Designing a minibinder against a DUF721 domain

A phenylalanine sits on a strand of our target, a DUF721 domain-containing protein from Bacteroidales, just after a loop carrying two arginines. Facing it is a 68-residue minibinder with two helices. All the structures and binding effects here are computed predictions, not measurements.

The target: MERKDSQSIGDVLRLAFQENCMQGRLDECRAVDIWPEIVGPAIAVQCRRPFVAKGIMTVGVPNASLRNELSMNRSLLIRAINRHLGKETVTQIRFVSG

The starting binder: EEEEEEEEEELLRDMKESRKEYRAFKRAGRRILKENGAGLSEEDKALIKKLMKFFKSQEEEAEEMMAQ

Predicted structure:
Amino acid sequence: MERKDSQSIGDVLRLAFQENCMQGRLDECRAVDIWPEIVGPAIAVQCRRPFVAKGIMTVGVPNASLRNELSMNRSLLIRAINRHLGKETVTQIRFVSG
Amino acid sequence: EEEEEEEEEELLRDMKESRKEYRAFKRAGRRILKENGAGLSEEDKALIKKLMKFFKSQEEEAEEMMAQ
Repeated sequence: MERKDSQSIGDVLRLAFQENCMQGRLDECRAVDIWPEIVGPAIAVQCRRPFVAKGIMTVGVPNASLRNELSMNRSLLIRAINRHLGKETVTQIRFVSG
Repeated sequence: EEEEEEEEEELLRDMKESRKEYRAFKRAGRRILKENGAGLSEEDKALIKKLMKFFKSQEEEAEEMMAQ
């Protein structure tokens, strides 16, 4: 066998995740993780954990005033997230109550 | 109003599909840890565990949003 033990196992893991969870899911995981840094801890504690599907990030924001403020800044938030990740991971953000 | 209802239906469909995918990904990660755990570096194990936690949290969030 040509593969090294640690390198081959890492390659198998990457292939398995590419086949089952796709590269986009890894990027989406990072997008969810960075949300608190993008908006700051004070805003993040007022948000539910983001849900991401098909490049669309959905964030529950119970406070209506904050939800409106975040919505007015949607384009800036998308750009900040993608700049941090280094690729176009998030294409849309939906802010919902709850 | 018709547009809002259609968008909500799409969101629910996307959430149901993603929930199934996250569940499958979580099972895949658990299987890799079980079957190949002794041969994995600590970095590989940490990555798999982090992704499994992410998949679980996304599954739970989808369920919670759909319950509303």

Edits are always to the binder. Each mutant is made from, and compared with, the best design so far, which we call the template.

1. What happens to binding when the binder carries L11→D + S57→E? It probably stays level, by prediction, so we keep the template. On the first helix, L11 packs against target R94; on the second, S57 hydrogen-bonds to target R49. The new acids only graze these arginines, a reminder that a nearby opposite charge does not guarantee a salt bridge.

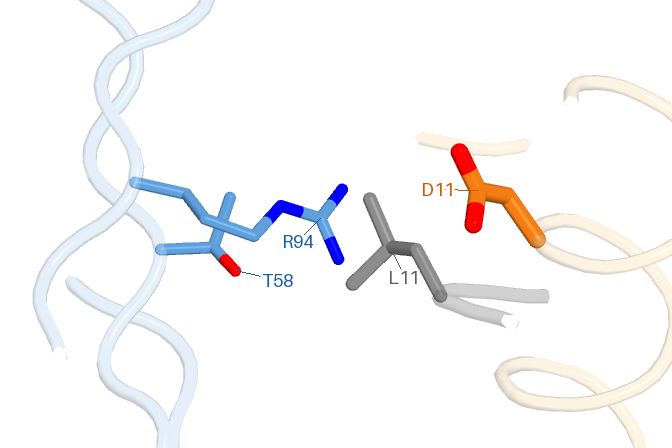
L11→D near target T58 and R94, with the old side chain gray, the new one orange and target residues blue, as in every close-up. Here and below, any dashes link polar atoms that lie close in one sampled model; the text follows the consensus of the predictions, so the two can differ.

2. Should we consider S18→G a downgrade? No, it is a large predicted upgrade and becomes the template. The serine, on the first helix, rests against target F51, whereas glycine hardly reaches it. Less contact does not itself explain a gain, but removing the side chain may let the helix settle closer to the target's strand.

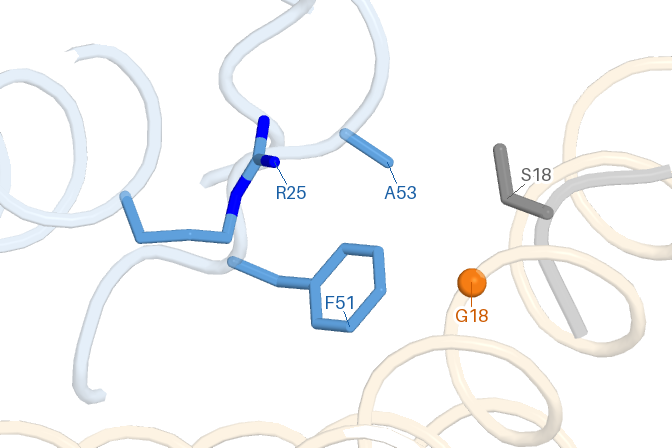
S18→G with target R25, F51 and A53.

3. How does L40→R + M65→G bind compared with the template? Far more weakly, the prediction says, and it cannot be placed reliably on the target. Loop residue L40 has no lasting target contact, while M65, late in the second helix, lies against target F51 and T58. Losing that hydrophobic cover is the likelier cause, although the edits are not separated.

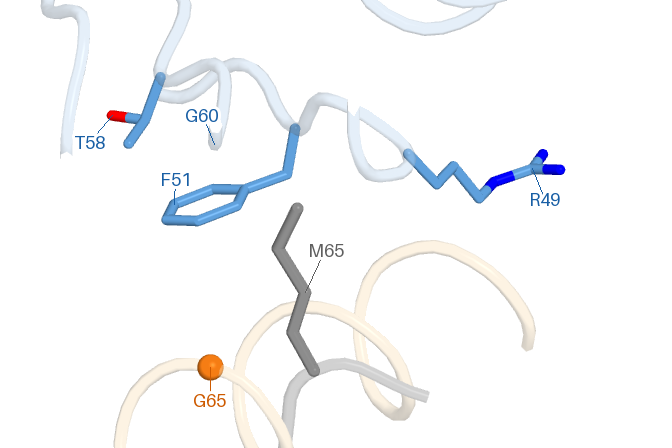
M65→G with target R49, F51, T58 and G60.

4. Where should D14→N + G39→E rank? Above the template in predicted binding, and both edits are carried forward. On the first helix, position 14 trades a salt bridge with target R94 for a hydrogen bond to the backbone of target A53, and binder L11 leaves target V96. Position 39 makes no steady contact either way. The amide, which can donate a hydrogen bond as an acid cannot, is a plausible but unisolated source of the gain.

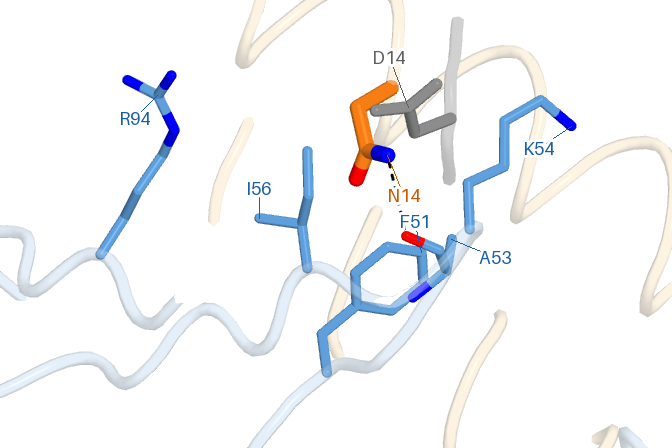
D14→N with target F51, A53, K54, I56 and R94.

5. Is L11→M + Y22→N + E39→W + D44→L an upgrade? No, it is a large predicted downgrade. Y22, on the first helix, packs against target F51 and hydrogen-bonds to target E28 and the V52 backbone; asparagine offers only a hydrogen bond to target R25. M11 keeps target T58 but loses R94, W39 merely brushes the target, and L44 makes no steady contact. Despite small contact gains elsewhere, the missing tyrosine looks costly, though any of the edits could contribute.

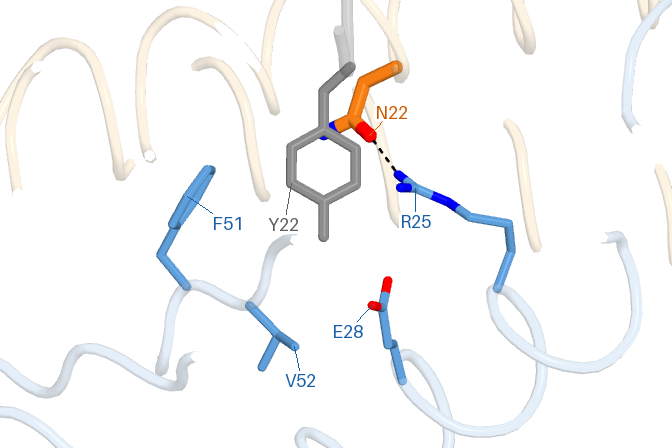
Y22→N with target R25, E28, F51 and V52.

6. What becomes of binding with N36→S + Q58→N + E61→I + M65→D? It is predicted to deteriorate sharply, leaving no dependable bound structure. N36 has no steady contact, but the other positions line the second helix's binding face. Q58 hydrogen-bonds to the backbone of target P50 and V52, E61 pairs with target R48, and M65 covers target F51, T58 and V59. Asparagine may be too short for that backbone, and aspartate seems ill suited to the hydrophobic patch.

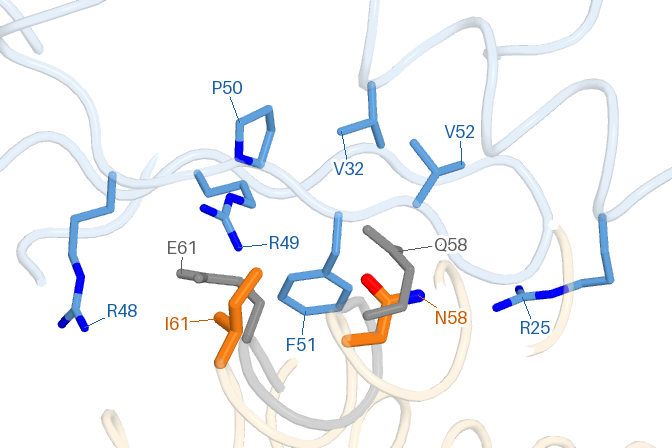
Q58→N + E61→I with target R48, R49, P50, F51 and V52.

7. Is E61→M by itself a step down? No, the predicted move is essentially lateral, and the template stays. Glutamate lies along target R48 and R49 and forms a salt bridge with R48; methionine just packs against R49. The bridge seems dispensable, perhaps because water competes for it.

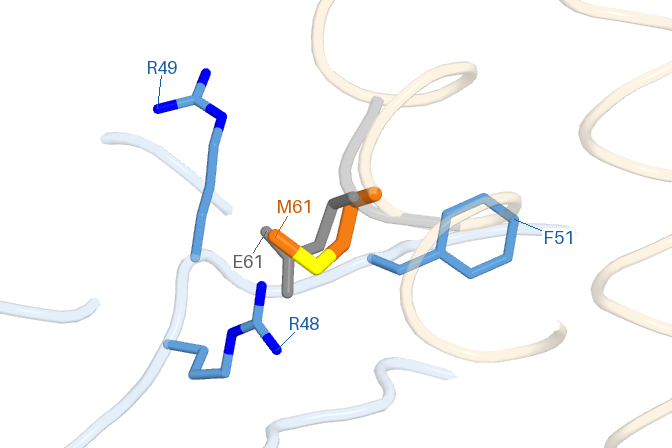
E61→M with target R48, R49 and F51.

8. How does L11→A + E17→Q + E64→R + M65→N compare? It is modelled to bind more weakly than the template. A11 still meets target T58 and R94, and position 17 skims target K54 as before. But R64 puts a positive charge beside target R48 in place of a salt bridge, and N65 abandons target F51, T58 and V59. Repulsion and lost packing plausibly outweigh the contacts binder E7 gains with target R74, R94 and F95.

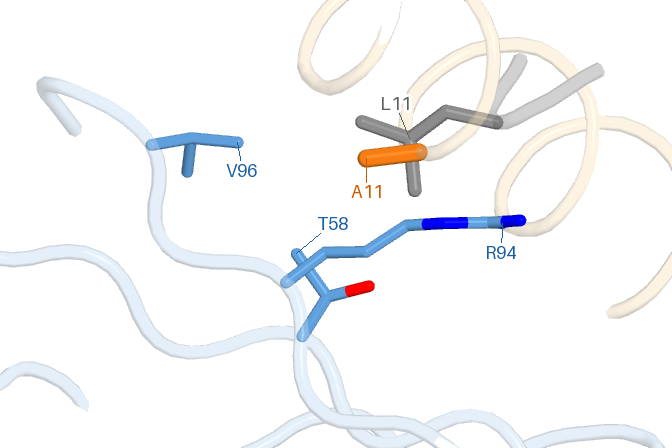
L11→A with target T58, R94 and V96.

9. How should we rank E2→D + F25→D + N36→H + K50→F? Above the template, by prediction, so it becomes the new one. On the first helix, F25 packs against target C21 and R25, while D25 forms a salt bridge with that arginine. On the second, K50 scarcely reaches target C29 and D33, while F50 packs onto C29. Positions 2 and 36 have no steady contacts. Charge pairing and added hydrophobic packing may both help, but we cannot divide the credit.

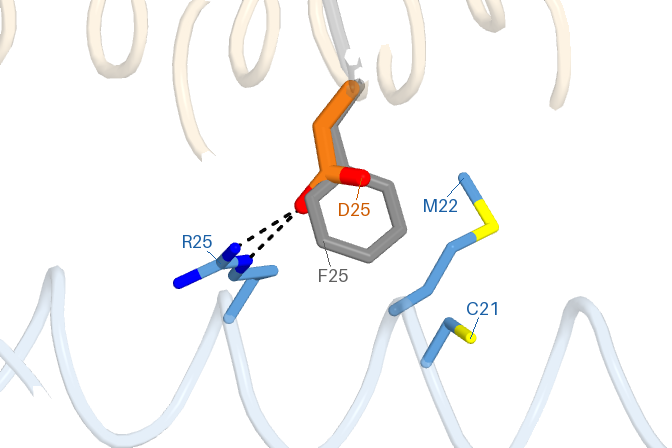
F25→D with target C21, M22 and R25.

10. Does A28→M + I32→L improve on the template? No, it is predicted to be a sideways move and is not kept. Neither first-helix position has a steady contact in the template. Now M28 meets target F17, L32 meets target L13 and F17, and binder H36 and L40 also reach the target. The contacts do not explain why this extra packing brings no gain.

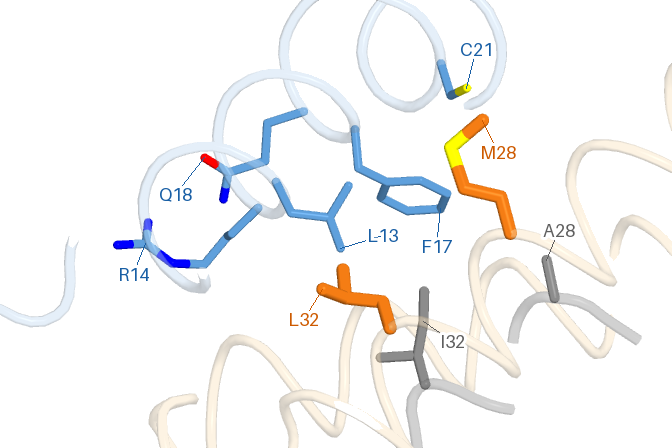
I32→L + A28→M with target L13, R14, F17, Q18 and C21.

11. What does G18→A do to binding? Predicted binding deteriorates greatly. Both residues only graze target F51 and A53, yet with alanine, binder N14 loses its hydrogen bond to target A53 and its packing on I56, and binder L11 leaves target T58. One methyl group apparently props the helix away, which would also fit serine's poor showing here.

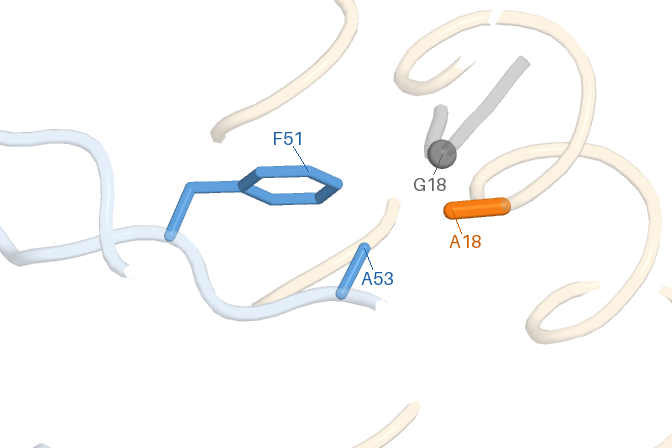
G18→A with target F51 and A53.

12. Should E4→S + M15→L + F54→S + E61→I count as a downgrade? Yes, a predicted one. F54, on the second helix, spans target E28, C29 and V32; serine reaches only C29, which binder F50 loses and binder F55 picks up. Position 4 makes no steady contact, L15 keeps methionine's contact with target F51, and I61 trades target R48 for P50 and F51. Since E61→M is tolerated, the lost ring is our leading suspect.

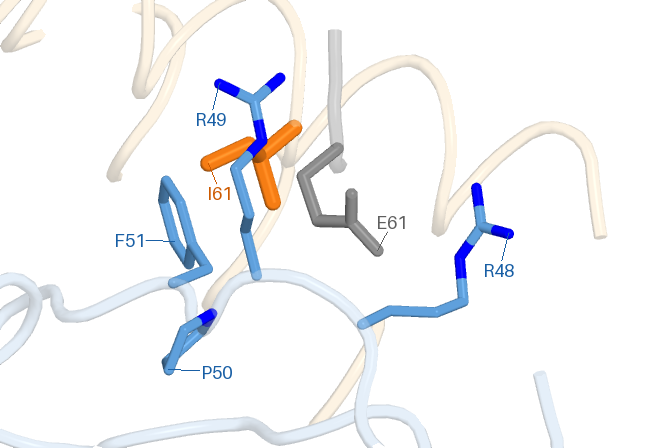
E61→I with target R48, R49, P50 and F51.

13. How tightly does L11→I + E61→M bind? About as tightly as the template, the prediction says, so neither edit is kept. I11 holds target R94 and swaps T58 for V96. M61 lies along target R48 and R49 without a salt bridge, suggesting that the arginines' carbon chains accept nonpolar company.

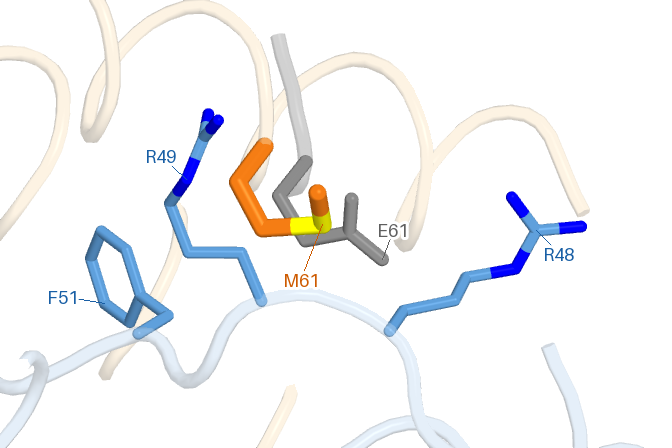
E61→M with target R48, R49 and F51.

14. Where does E61→V rank? Level with the template in predicted binding, and we leave it aside. Valine gives up target R48, keeps R49 and adds F51, while binder S57 slips off target R49. Even a short, branched side chain seems adequate here.

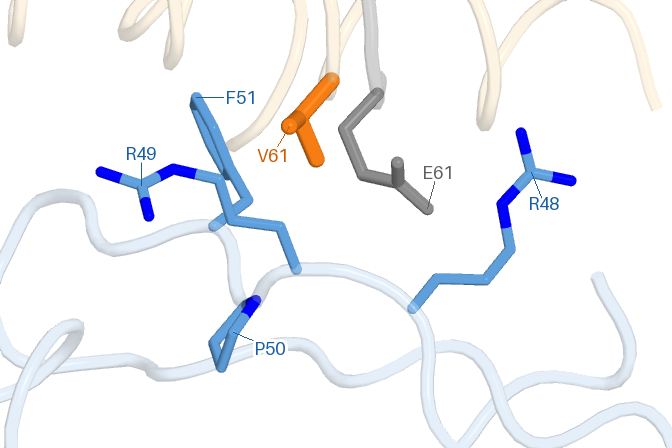
E61→V with target R48, R49, P50 and F51.

15. Is A28→M + R30→K a step up? No, the prediction is a sideways move, and the template stands. Unlike alanine, M28 reaches target L13 and F17, and binder I48 also meets that phenylalanine. Position 30 has no steady contact with either side chain. Again, packing on this patch appears to add little.

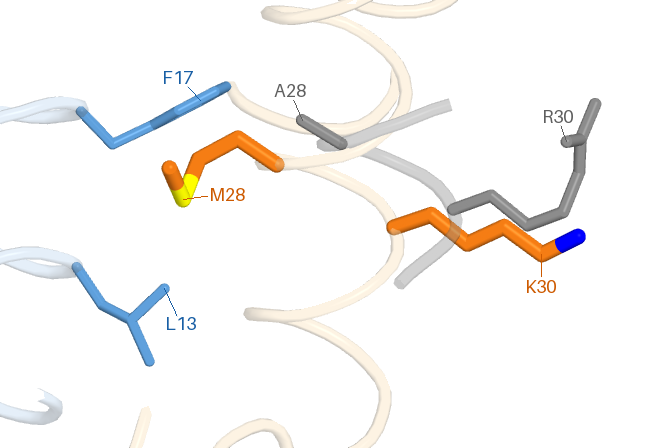
A28→M + R30→K with target L13 and F17.

16. What happens with E21→Q + L47→M + F54→W + E61→Q? Binding is predicted to deteriorate. Position 21 exchanges a salt bridge with target K54 for a hydrogen bond to target R25, M47 loses leucine's packing on target M22 and L26, and Q61 keeps only target R49. W54 meets the same residues as phenylalanine, but binder Y22 loses its bond to target E28. These losses may together outweigh new contacts with target L13 and R14; no single edit can be blamed.

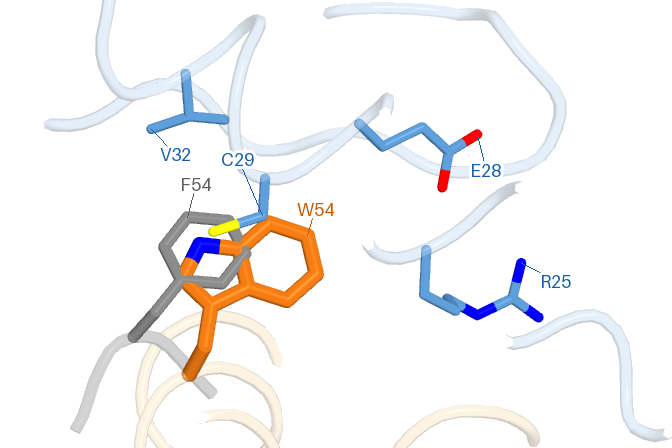
F54→W with target R25, E28, C29 and V32.

The best design is mutant 9, predicted to bind far better than the start. It carries E2→D + D14→N + S18→G + F25→D + N36→H + G39→E + K50→F, and its modelled interface is confident.

Its sequence: EDEEEEEEEELLRNMKEGRKEYRADKRAGRRILKEHGAELSEEDKALIKFLMKFFKSQEEEAEEMMAQ

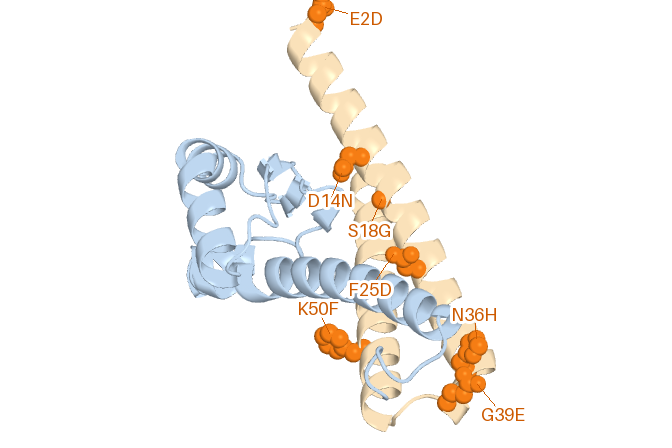
The final complex, with the target pale blue, the binder pale orange and side chains that differ from the start as orange spheres.

So what does this target want? The predictions favor surrounding its F51 with binder M15, Y22, Q58, A62 and M65, while leaving room with glycine at binder position 18, the clearest isolated effect. They also favor designs that hydrogen-bond to the target's backbone at P50, V52 and A53, through binder Q58, Y22 and N14.

On the target's helical side, the favored design has hydrophobic binder residues L47, F50, L51 and F54 covering target M22, L26, C29 and V32. Binder acids at 7, 21, 25 and 64 meet target R94, K54, R25 and R48, respectively. Binder positions 11 and 61 tolerate some variety, and extra packing on target L13 and F17 brings no predicted gain.

Above all, the predictions argue against even a small side chain at binder position 18. Less certainly, since these edits come in groups, they disfavor shrinking binder Y22, F54 or Q58, replacing binder M65 with glycine or a polar residue, and placing a positive charge opposite target R48.